User: How can an antibody cover a site that mixes greasy methionine, proline and aromatic side chains with charges and exposed backbone? The target is peptidyl-prolyl cis-trans isomerase C, and the binder is an Fv.

Target: MSQISAQHILVDHEYEITDLLKKIEEGKTFEELARDYSNCPSGKDGGSLGSFGKGMMVKPFEQAAFALKVGEVSGAVRTQFGYHLIKRTA

Starting design: VH: EVQLVQSGAEVKKPGSSVKVSCKASGGTLNSYISSWVRQAPGQGLEWMGGINKLFLSINYAQKFQGRVTITADESTSTAYMELSSLRSEDTAVYYCARPDTGRRGVIIWGQGTLVTVSS VL: NFMLTQPHSVSESPGKTVTISCTRSSGSIGSDYIYWYQQRPGSAPTTVIYRDNKRPSGVPDRFSGSIDSSSNSASLTISGLKTEDEADYYCQSDDRSTHTWVFGGGTKLTVL

Predicted starting complex, target first:
């Protein structure tokens, strides 16, 4: 099974994802936004989740992350934990 | 606001098992992590294990490996911790704890469940 | 696979300031978030500091958290001490590489 690497930012509300995407357009890095806004402890490491294969993450997250090209940032991805912004890194 | 409500105190014989429940109430359960922590009389906090639902993983402290089972029931917003082969040194208050995502990952704690193991 | 070491007890007079340390044995204190919990006798712990230096709603601003890379430690500082601050205090780190939690041994704060 192939593996990918990704970063994410977890927030409570969909509008926060829209705000994050605007900040990225304005030149903020994904890593600083993860540190500043993510509800997930991975935010301390720029949102890094390391590498994972299929079956290792909750399904909505997995589906969105595997659909991204390397370097691509997702739109809002809903899971039972809130809303994710996902960036595929490898 | 989300609260964690645990099952009531239990008295157990050595060699038996105990299963403690922890139910989230007063809001949606958005946490991808839940942990179980115990505290023996006069002692500090001791992590037993936890579930990470984002990574679909369950991890146990080595001390409890083979004796502890942690599960969750999403339909009832309830987590469980079962400790088997009980000994007198397992007498403790057992807590569940998890982030409250509505407060940017503030850790919230259940009220505790006293488990007394005596012959 | 690291330990967090706290002093066993500290004491200070009402109105003064106390600092409780939390020293990490291996790896950098900055690698993982530090949380601080207050536990009054007979009660469950409650969070007074999360993610190194943030206060939950309802926690007074006289509680603060900090990280010192040079001593590889975290600190909980309580200024303007009140008698109700008398409690046990625990630091904790969420070790993200192993998905485990590590607690310090706890510090008993006495307000004289």
């Amino acid at each position: 099974m192939s593996q990918i690497s990704a970063q994410h930012i977890l927030v409570d509300h969909e509008y926060e994802i829209t705000d994050l995407l605007k900040k990225i357009e304005e030149g903020k890095t994904f890593e600083e936004l993860a540190r500043d806004y993510s509800n997930c402890p991975s935010g301390k490491d720029g949102g890094s989740l390391g590498s994972f294969g299929k079956g290792m993450m909750v399904k909505p997250f997995e589906q969105a992350a595997f659909a991204l090209k390397v370097g691509e940032v997702s739109g809002a991805v809903r899971t039972q934990f809130g809303y994710h912004l996902i960036k595929r890194t490898a | 606001e989300v609260q964690l409500v645990q099952s009531g105190a239990e008295v157990k014989k050595p060699g038996s098992s105990v299963k403690v429940s922890c139910k989230a109430s007063g809001g949606t359960l958005n946490s991808y992590i839940s942990s179980w922590v115990r505290q023996a009389p006069g002692q500090g906090l001791e992590w037993m294990g936890g579930i990470n639902k984002l990574f679909l993983s369950i991890n146990y402290a080595q001390k409890f490996q083979g004796r502890v089972t942690i599960t969750a029931d999403e339909s009832t917003s309830t987590a469980y911790m079962e400790l088997s082969s009980l000994r007198s040194e397992d007498t403790a208050v057992y807590y569940c704890a998890r982030p409250d995502t509505g407060r940017r990952g503030v850790i919230i704690w259940g009220q505790g469940t006293l488990v007394t193991v005596s012959s | 696979n690291f330990m967090l070491t706290q002093p066993h007890s500290v004491s200070e007079s009402p109105g003064k300031t106390v600092t409780i340390s939390c020293t990490r044995s291996s790896g950098s204190i900055g690698s993982d978030y530090i949380y601080w919990y207050q536990q009054r006798p007979g009660s469950a712990p409650t969070t007074v500091i999360y993610r190194d230096n943030k206060r939950p709603s309802g926690v007074p601003d006289r509680f603060s958290g900090s990280i010192d890379s040079s001593s590889n430690s975290a600190s909980l500082t309580i200024s303007g001490l009140k008698t109700e601050d008398e409690a046990d205090y625990y630091c904790q780190s969420d070790d993200r590489s192993t998905h485990t939690w590590v607690f310090g041994g706890g510090t008993k704060l006495t307000v004289l």

Reply: It needs to bury nonpolar surface while giving partners to the polar groups that lose their water. All structures and binding changes here come from computation, not measurement. Numbering is sequential along each chain, rather than by an antibody scheme.

User: Is the antibody a worse binder after heavy-chain p.Pro99Tyr?

Reply: No, it is predicted to bind better. In CDR-H3, proline has no consistent target contact, whereas tyrosine rests against target Pro41, probably burying more nonpolar surface. This variant becomes the working design.

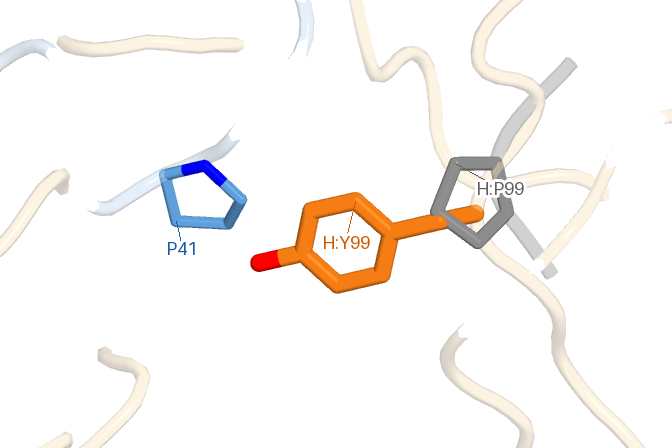
Heavy-chain p.Pro99Tyr beside target Pro41, with the old side chain gray, the new one orange and target residues blue. Only one of the repeated predictions is pictured each time, with dashes for its possible hydrogen bonds; the discussion ignores those that don't recur across predictions.

User: Heavy-chain p.Leu54His with light-chain p.Ser31Phe would impair recognition. True?

Reply: True, predicted recognition is greatly impaired. Heavy-chain Leu54 in CDR-H2 touches target Met57 and shares a backbone hydrogen bond with target Val58; light-chain Ser31 in CDR-L1 grazes target Lys44. The variant cannot be placed reliably, so its contacts are unknown and neither edit can be singled out.

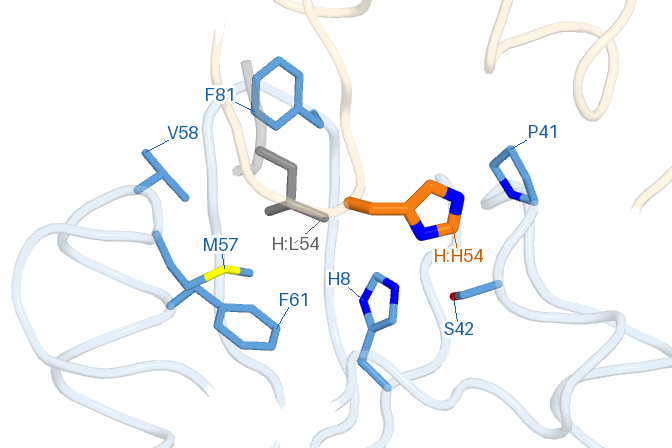
Heavy-chain p.Leu54His, overlaid on the earlier design's pose, near target Met57, Val58, Phe61 and Phe81.

User: Before I order heavy-chain p.Tyr32Thr with light-chain p.Arg96Leu, does the pair hurt binding?

Reply: No, it is essentially neutral in the prediction. Heavy-chain Tyr32 in CDR-H1 covers target Leu10, Cys40, Pro41 and Phe81; threonine keeps only Phe81. The light-chain edit, in CDR-L3, retains target Pro41 but loses Ser42. The contacts do not explain this tolerance, and neither edit is kept.

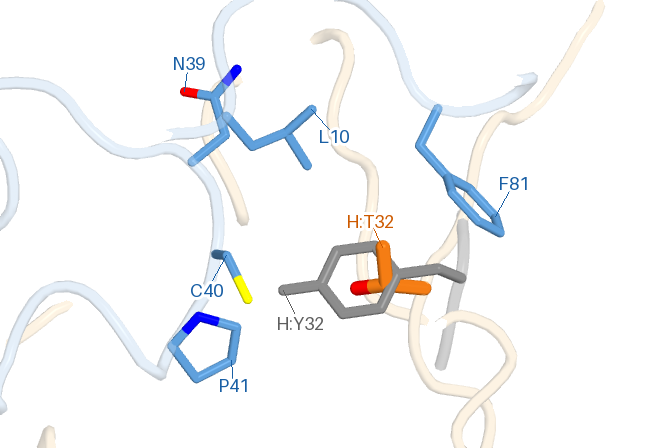
Heavy-chain p.Tyr32Thr with target Leu10, Cys40, Pro41 and Phe81.

User: True or false: the variant with heavy-chain p.Leu54Phe and p.Tyr99Arg binds less tightly than the working design.

Reply: False; computed binding is roughly equal. Phenylalanine keeps leucine's contacts and spreads across target His8, Leu49, Val58, Phe61, Phe81 and His84. Arginine still meets target Pro41, while heavy-chain Leu56 loses target Val58. Broader contact brings no net gain, so the working design stands.

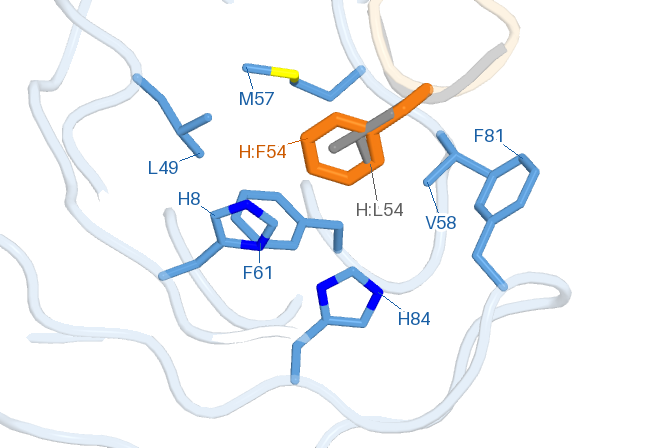
Heavy-chain p.Leu54Phe among target His8, Leu49, Met57, Phe61, Phe81 and His84.

User: Is heavy-chain p.Tyr99Leu better, worse or the same for binding?

Reply: About the same, as modelled. Leucine also lies against target Pro41, and heavy-chain Thr101 gains a hydrogen bond to the backbone of target Phe81. An aromatic ring seems unnecessary here, though tyrosine stays.

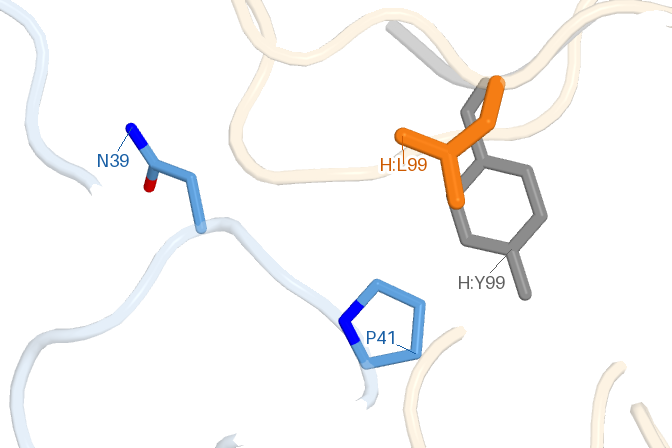
Heavy-chain p.Tyr99Leu beside target Asn39 and Pro41.

User: Is binding lower or higher after heavy-chain p.Tyr32Phe?

Reply: Predicted binding is higher. The ring still covers target Leu10, Cys40, Pro41 and Phe81, and heavy-chain Leu54 now reaches that same Phe81. Only a hydroxyl is removed, suggesting that this largely nonpolar patch prefers a partner with no polar group to desolvate. The edit joins the working design.

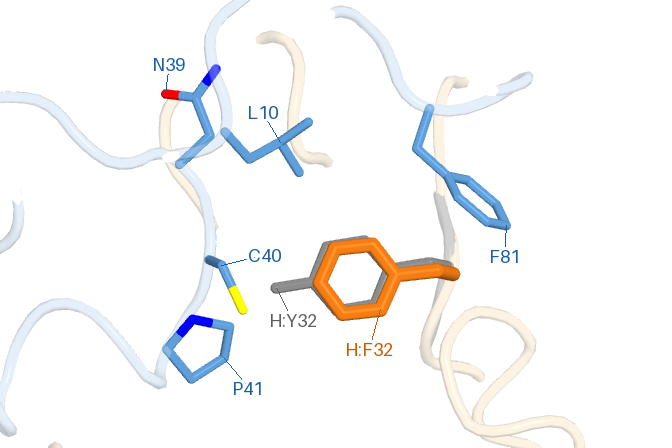
Heavy-chain p.Tyr32Phe with target Leu10, Cys40, Pro41 and Phe81.

User: Does heavy-chain p.Leu54Val make a worse binder?

Reply: Yes, it is predicted to bind far worse. Valine preserves the backbone bond to target Val58 and contact with Phe81, but loses target Met57. Shorter and branched nearer the backbone, it probably cannot fill the space leucine occupies. Leucine stays.

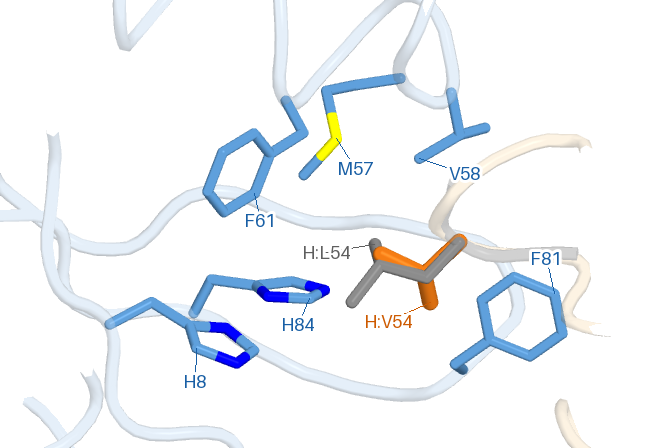
Heavy-chain p.Leu54Val near target Met57, Val58 and Phe81.

User: Heavy-chain p.Asn30Arg plus p.Ser31Glu would impair recognition. True?

Reply: Not true; modelled recognition holds about steady. In CDR-H1, arginine trades asparagine's hydrogen bond to the target Phe81 backbone for a salt bridge to target Asp12 and a hydrogen bond to its backbone, while still touching Phe81. Glutamate, like serine, only skims Phe81. Nearby packing shifts both ways: heavy-chain Leu54 gains target Leu49 and Phe61, while heavy-chain Phe32 loses target Leu10. The changes may cancel, and neither edit carries forward.

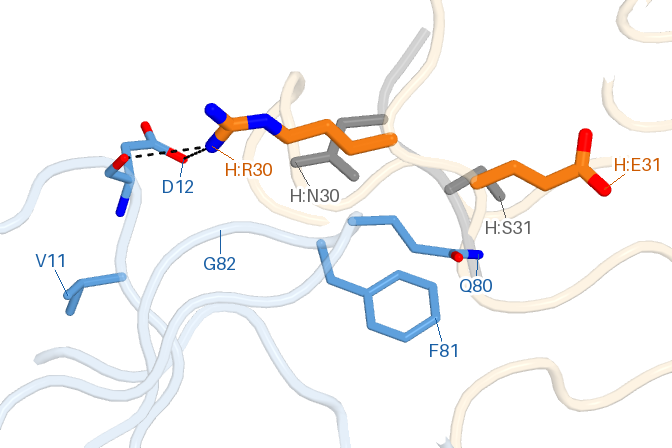
Heavy-chain p.Asn30Arg and p.Ser31Glu near target Asp12 and Phe81.

User: Before light-chain p.Tyr33Gln goes on the order sheet, does it hurt binding?

Reply: Yes, predicted binding suffers severely. Both side chains at this CDR-L1 position touch target Pro41 and Lys44, so the partners alone do not explain it. A broad ring plausibly covers proline and lysine's hydrocarbon stem better than a flexible amide does. Tyrosine remains.

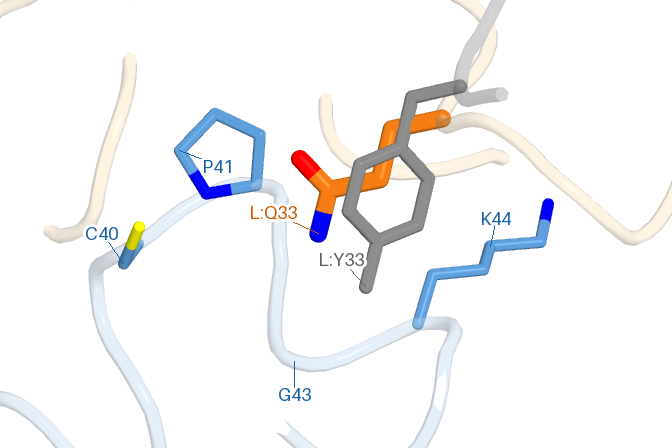
Light-chain p.Tyr33Gln beside target Pro41 and Lys44.

User: True or false: the heavy-chain p.Gly102Glu variant binds less tightly.

Reply: False; expected binding is roughly equal. This CDR-H3 glycine has no lasting contact, and glutamate merely brushes target Asp12, perhaps too lightly for the like charges to matter. The working design is unchanged.

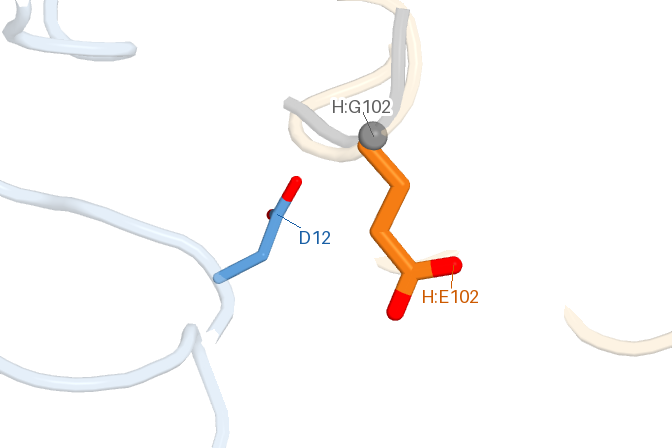
Heavy-chain p.Gly102Glu near target Asp12.

User: Is heavy-chain p.Phe32Tyr with light-chain p.Asp94Asn better, worse or the same?

Reply: Worse, by prediction. The restored tyrosine touches target Cys40 and Phe81 but loses Leu10 and Pro41, and heavy-chain Leu54 loses target Phe81. Light-chain position 94, in CDR-L3, hardly meets target Pro41 either way. The result fits the earlier isolated preference for phenylalanine, although the light-chain edit may contribute. Both are left behind.

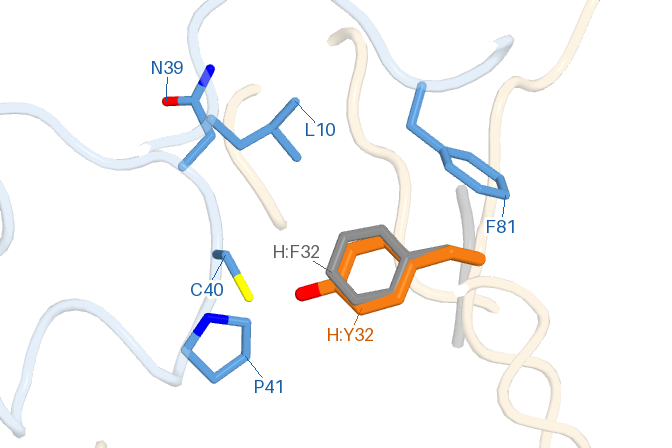
Heavy-chain p.Phe32Tyr with target Leu10, Cys40, Pro41 and Phe81.

User: Is binding lower or higher after heavy-chain p.Phe32Leu with light-chain p.Gly30Asp?

Reply: Computed binding is higher. Leucine keeps target Pro41 and Phe81 but gives up Leu10 and Cys40. In CDR-L1, glycine's backbone hydrogen bond to target Lys44 disappears, and aspartate only grazes that lysine, though their opposite charges might help.

Elsewhere, heavy-chain Leu54 gains target Phe61 and heavy-chain Ile33 loses target Pro41. Heavy-chain Thr101 picks up target Leu10 and bonds to the target Phe81 backbone as heavy-chain Asn30 stops doing so. This rearrangement may underlie the gain, but neither edit can be credited alone. Both enter the working design.

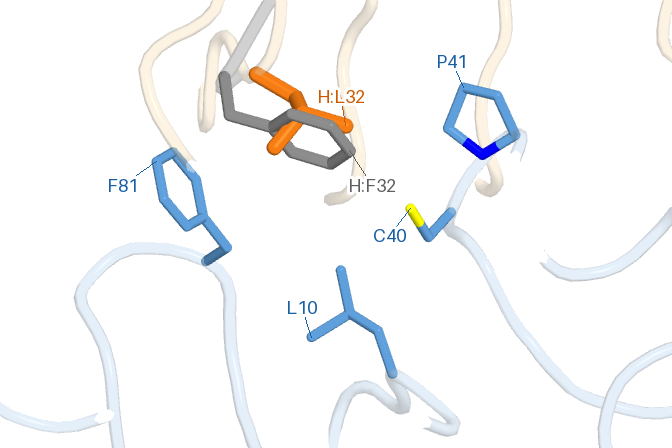
Heavy-chain p.Phe32Leu with target Leu10, Cys40, Pro41 and Phe81.

User: Is it a worse binder after heavy-chain p.Gly105Met and light-chain p.Tyr33His?

Reply: Yes, far worse in the model. Methionine in CDR-H3 lies against target Asn39 and Cys40, where glycine scarcely reaches Asn39. Histidine keeps target Lys44 but loses Pro41. Heavy-chain Leu32 swaps target Pro41 for Cys40, heavy-chain Leu54 loses target Phe81, and heavy-chain Tyr99 loses its hydrogen bond to the target Asn39 backbone. Uncovering the proline may be costly, but the edits' effects cannot be separated. Neither is kept.

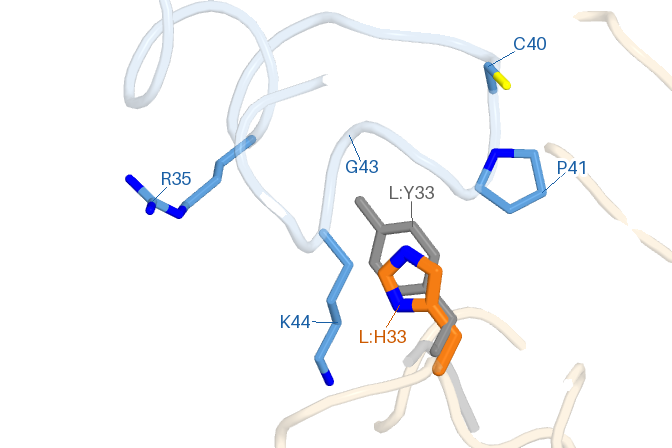
Light-chain p.Tyr33His near target Cys40, Pro41 and Lys44.

User: Light-chain p.Tyr33Leu with p.Arg51Lys would impair recognition. True?

Reply: True, recognition is predicted to be impaired. Leucine still touches target Pro41 and Lys44, and lysine in CDR-L2 preserves arginine's hydrogen bond to the target Ser38 backbone, so the contacts offer no explanation. Losing the tyrosine ring would fit the other variants at that position, but either edit could matter. The working design stands.

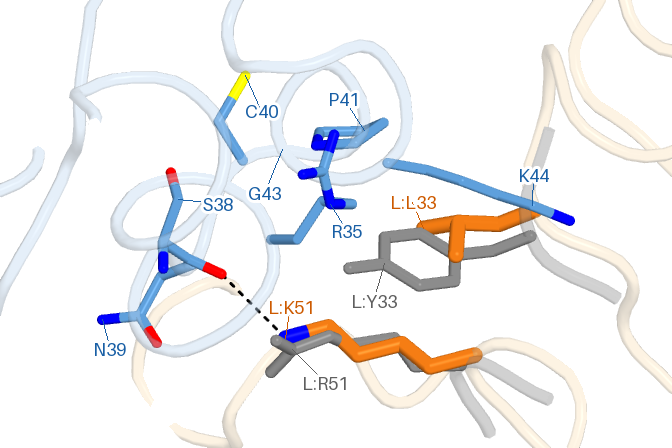
Light-chain p.Tyr33Leu and p.Arg51Lys near target Ser38, Pro41 and Lys44.

User: Before I order heavy-chain p.Leu56Gly, does it hurt binding?

Reply: Yes, modelled binding suffers. This CDR-H2 leucine spans target Met56, Met57 and Val58, whereas glycine makes only glancing contact with Met56. Lost nonpolar burial and a looser loop are likely causes, and leucine is retained.

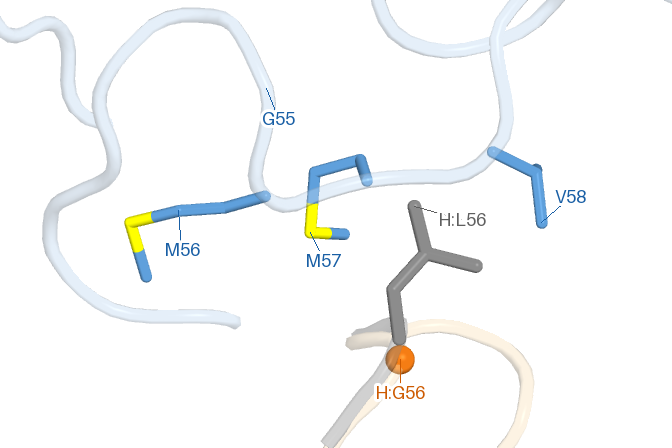
Heavy-chain p.Leu56Gly beside target Met56, Met57 and Val58.

User: Which design comes out best overall?

Reply: The working design carrying heavy-chain p.Tyr32Leu and p.Pro99Tyr and light-chain p.Gly30Asp, relative to the start. It is predicted to bind far better than the starting design, with a confidently modelled interface.

Final design: VH: EVQLVQSGAEVKKPGSSVKVSCKASGGTLNSLISSWVRQAPGQGLEWMGGINKLFLSINYAQKFQGRVTITADESTSTAYMELSSLRSEDTAVYYCARYDTGRRGVIIWGQGTLVTVSS VL: NFMLTQPHSVSESPGKTVTISCTRSSGSIDSDYIYWYQQRPGSAPTTVIYRDNKRPSGVPDRFSGSIDSSSNSASLTISGLKTEDEADYYCQSDDRSTHTWVFGGGTKLTVL

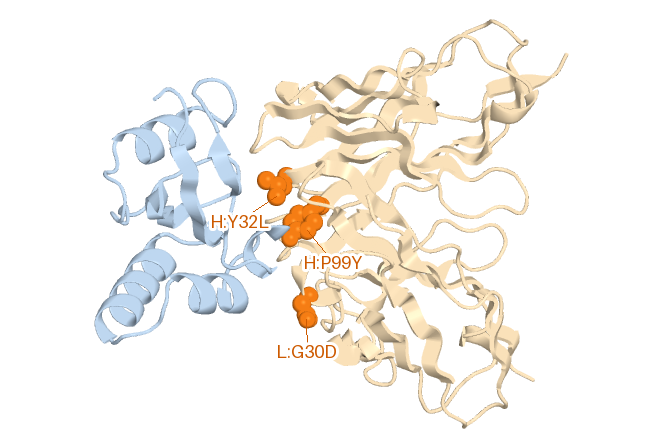
The final complex, with the target pale blue, the binder pale orange and side chains that differ from the start as orange spheres.

User: What does this target want from a binder?

Reply: The predictions favor nonpolar coverage of two patches. Around target Met57 and Val58, heavy-chain Leu54, Phe55 and Leu56 supply sizeable hydrophobic side chains and a backbone hydrogen bond. Around target Pro41 and Phe81, they favor leucine or phenylalanine at heavy-chain 32, the leucine seen only alongside light-chain Asp30. Heavy-chain 99 should reach the proline, as tyrosine or leucine does, and light-chain 33 should stay tyrosine.

Light-chain Arg51, Asp52 and Arg96 add polar links to the target's Ser38 backbone, Lys44 and Asp45 respectively, though none is tested alone. The predictions argue against shortening heavy-chain Leu54 or Leu56, replacing light-chain Tyr33, restoring tyrosine at heavy-chain 32, or assuming that extra contacts ensure tighter binding.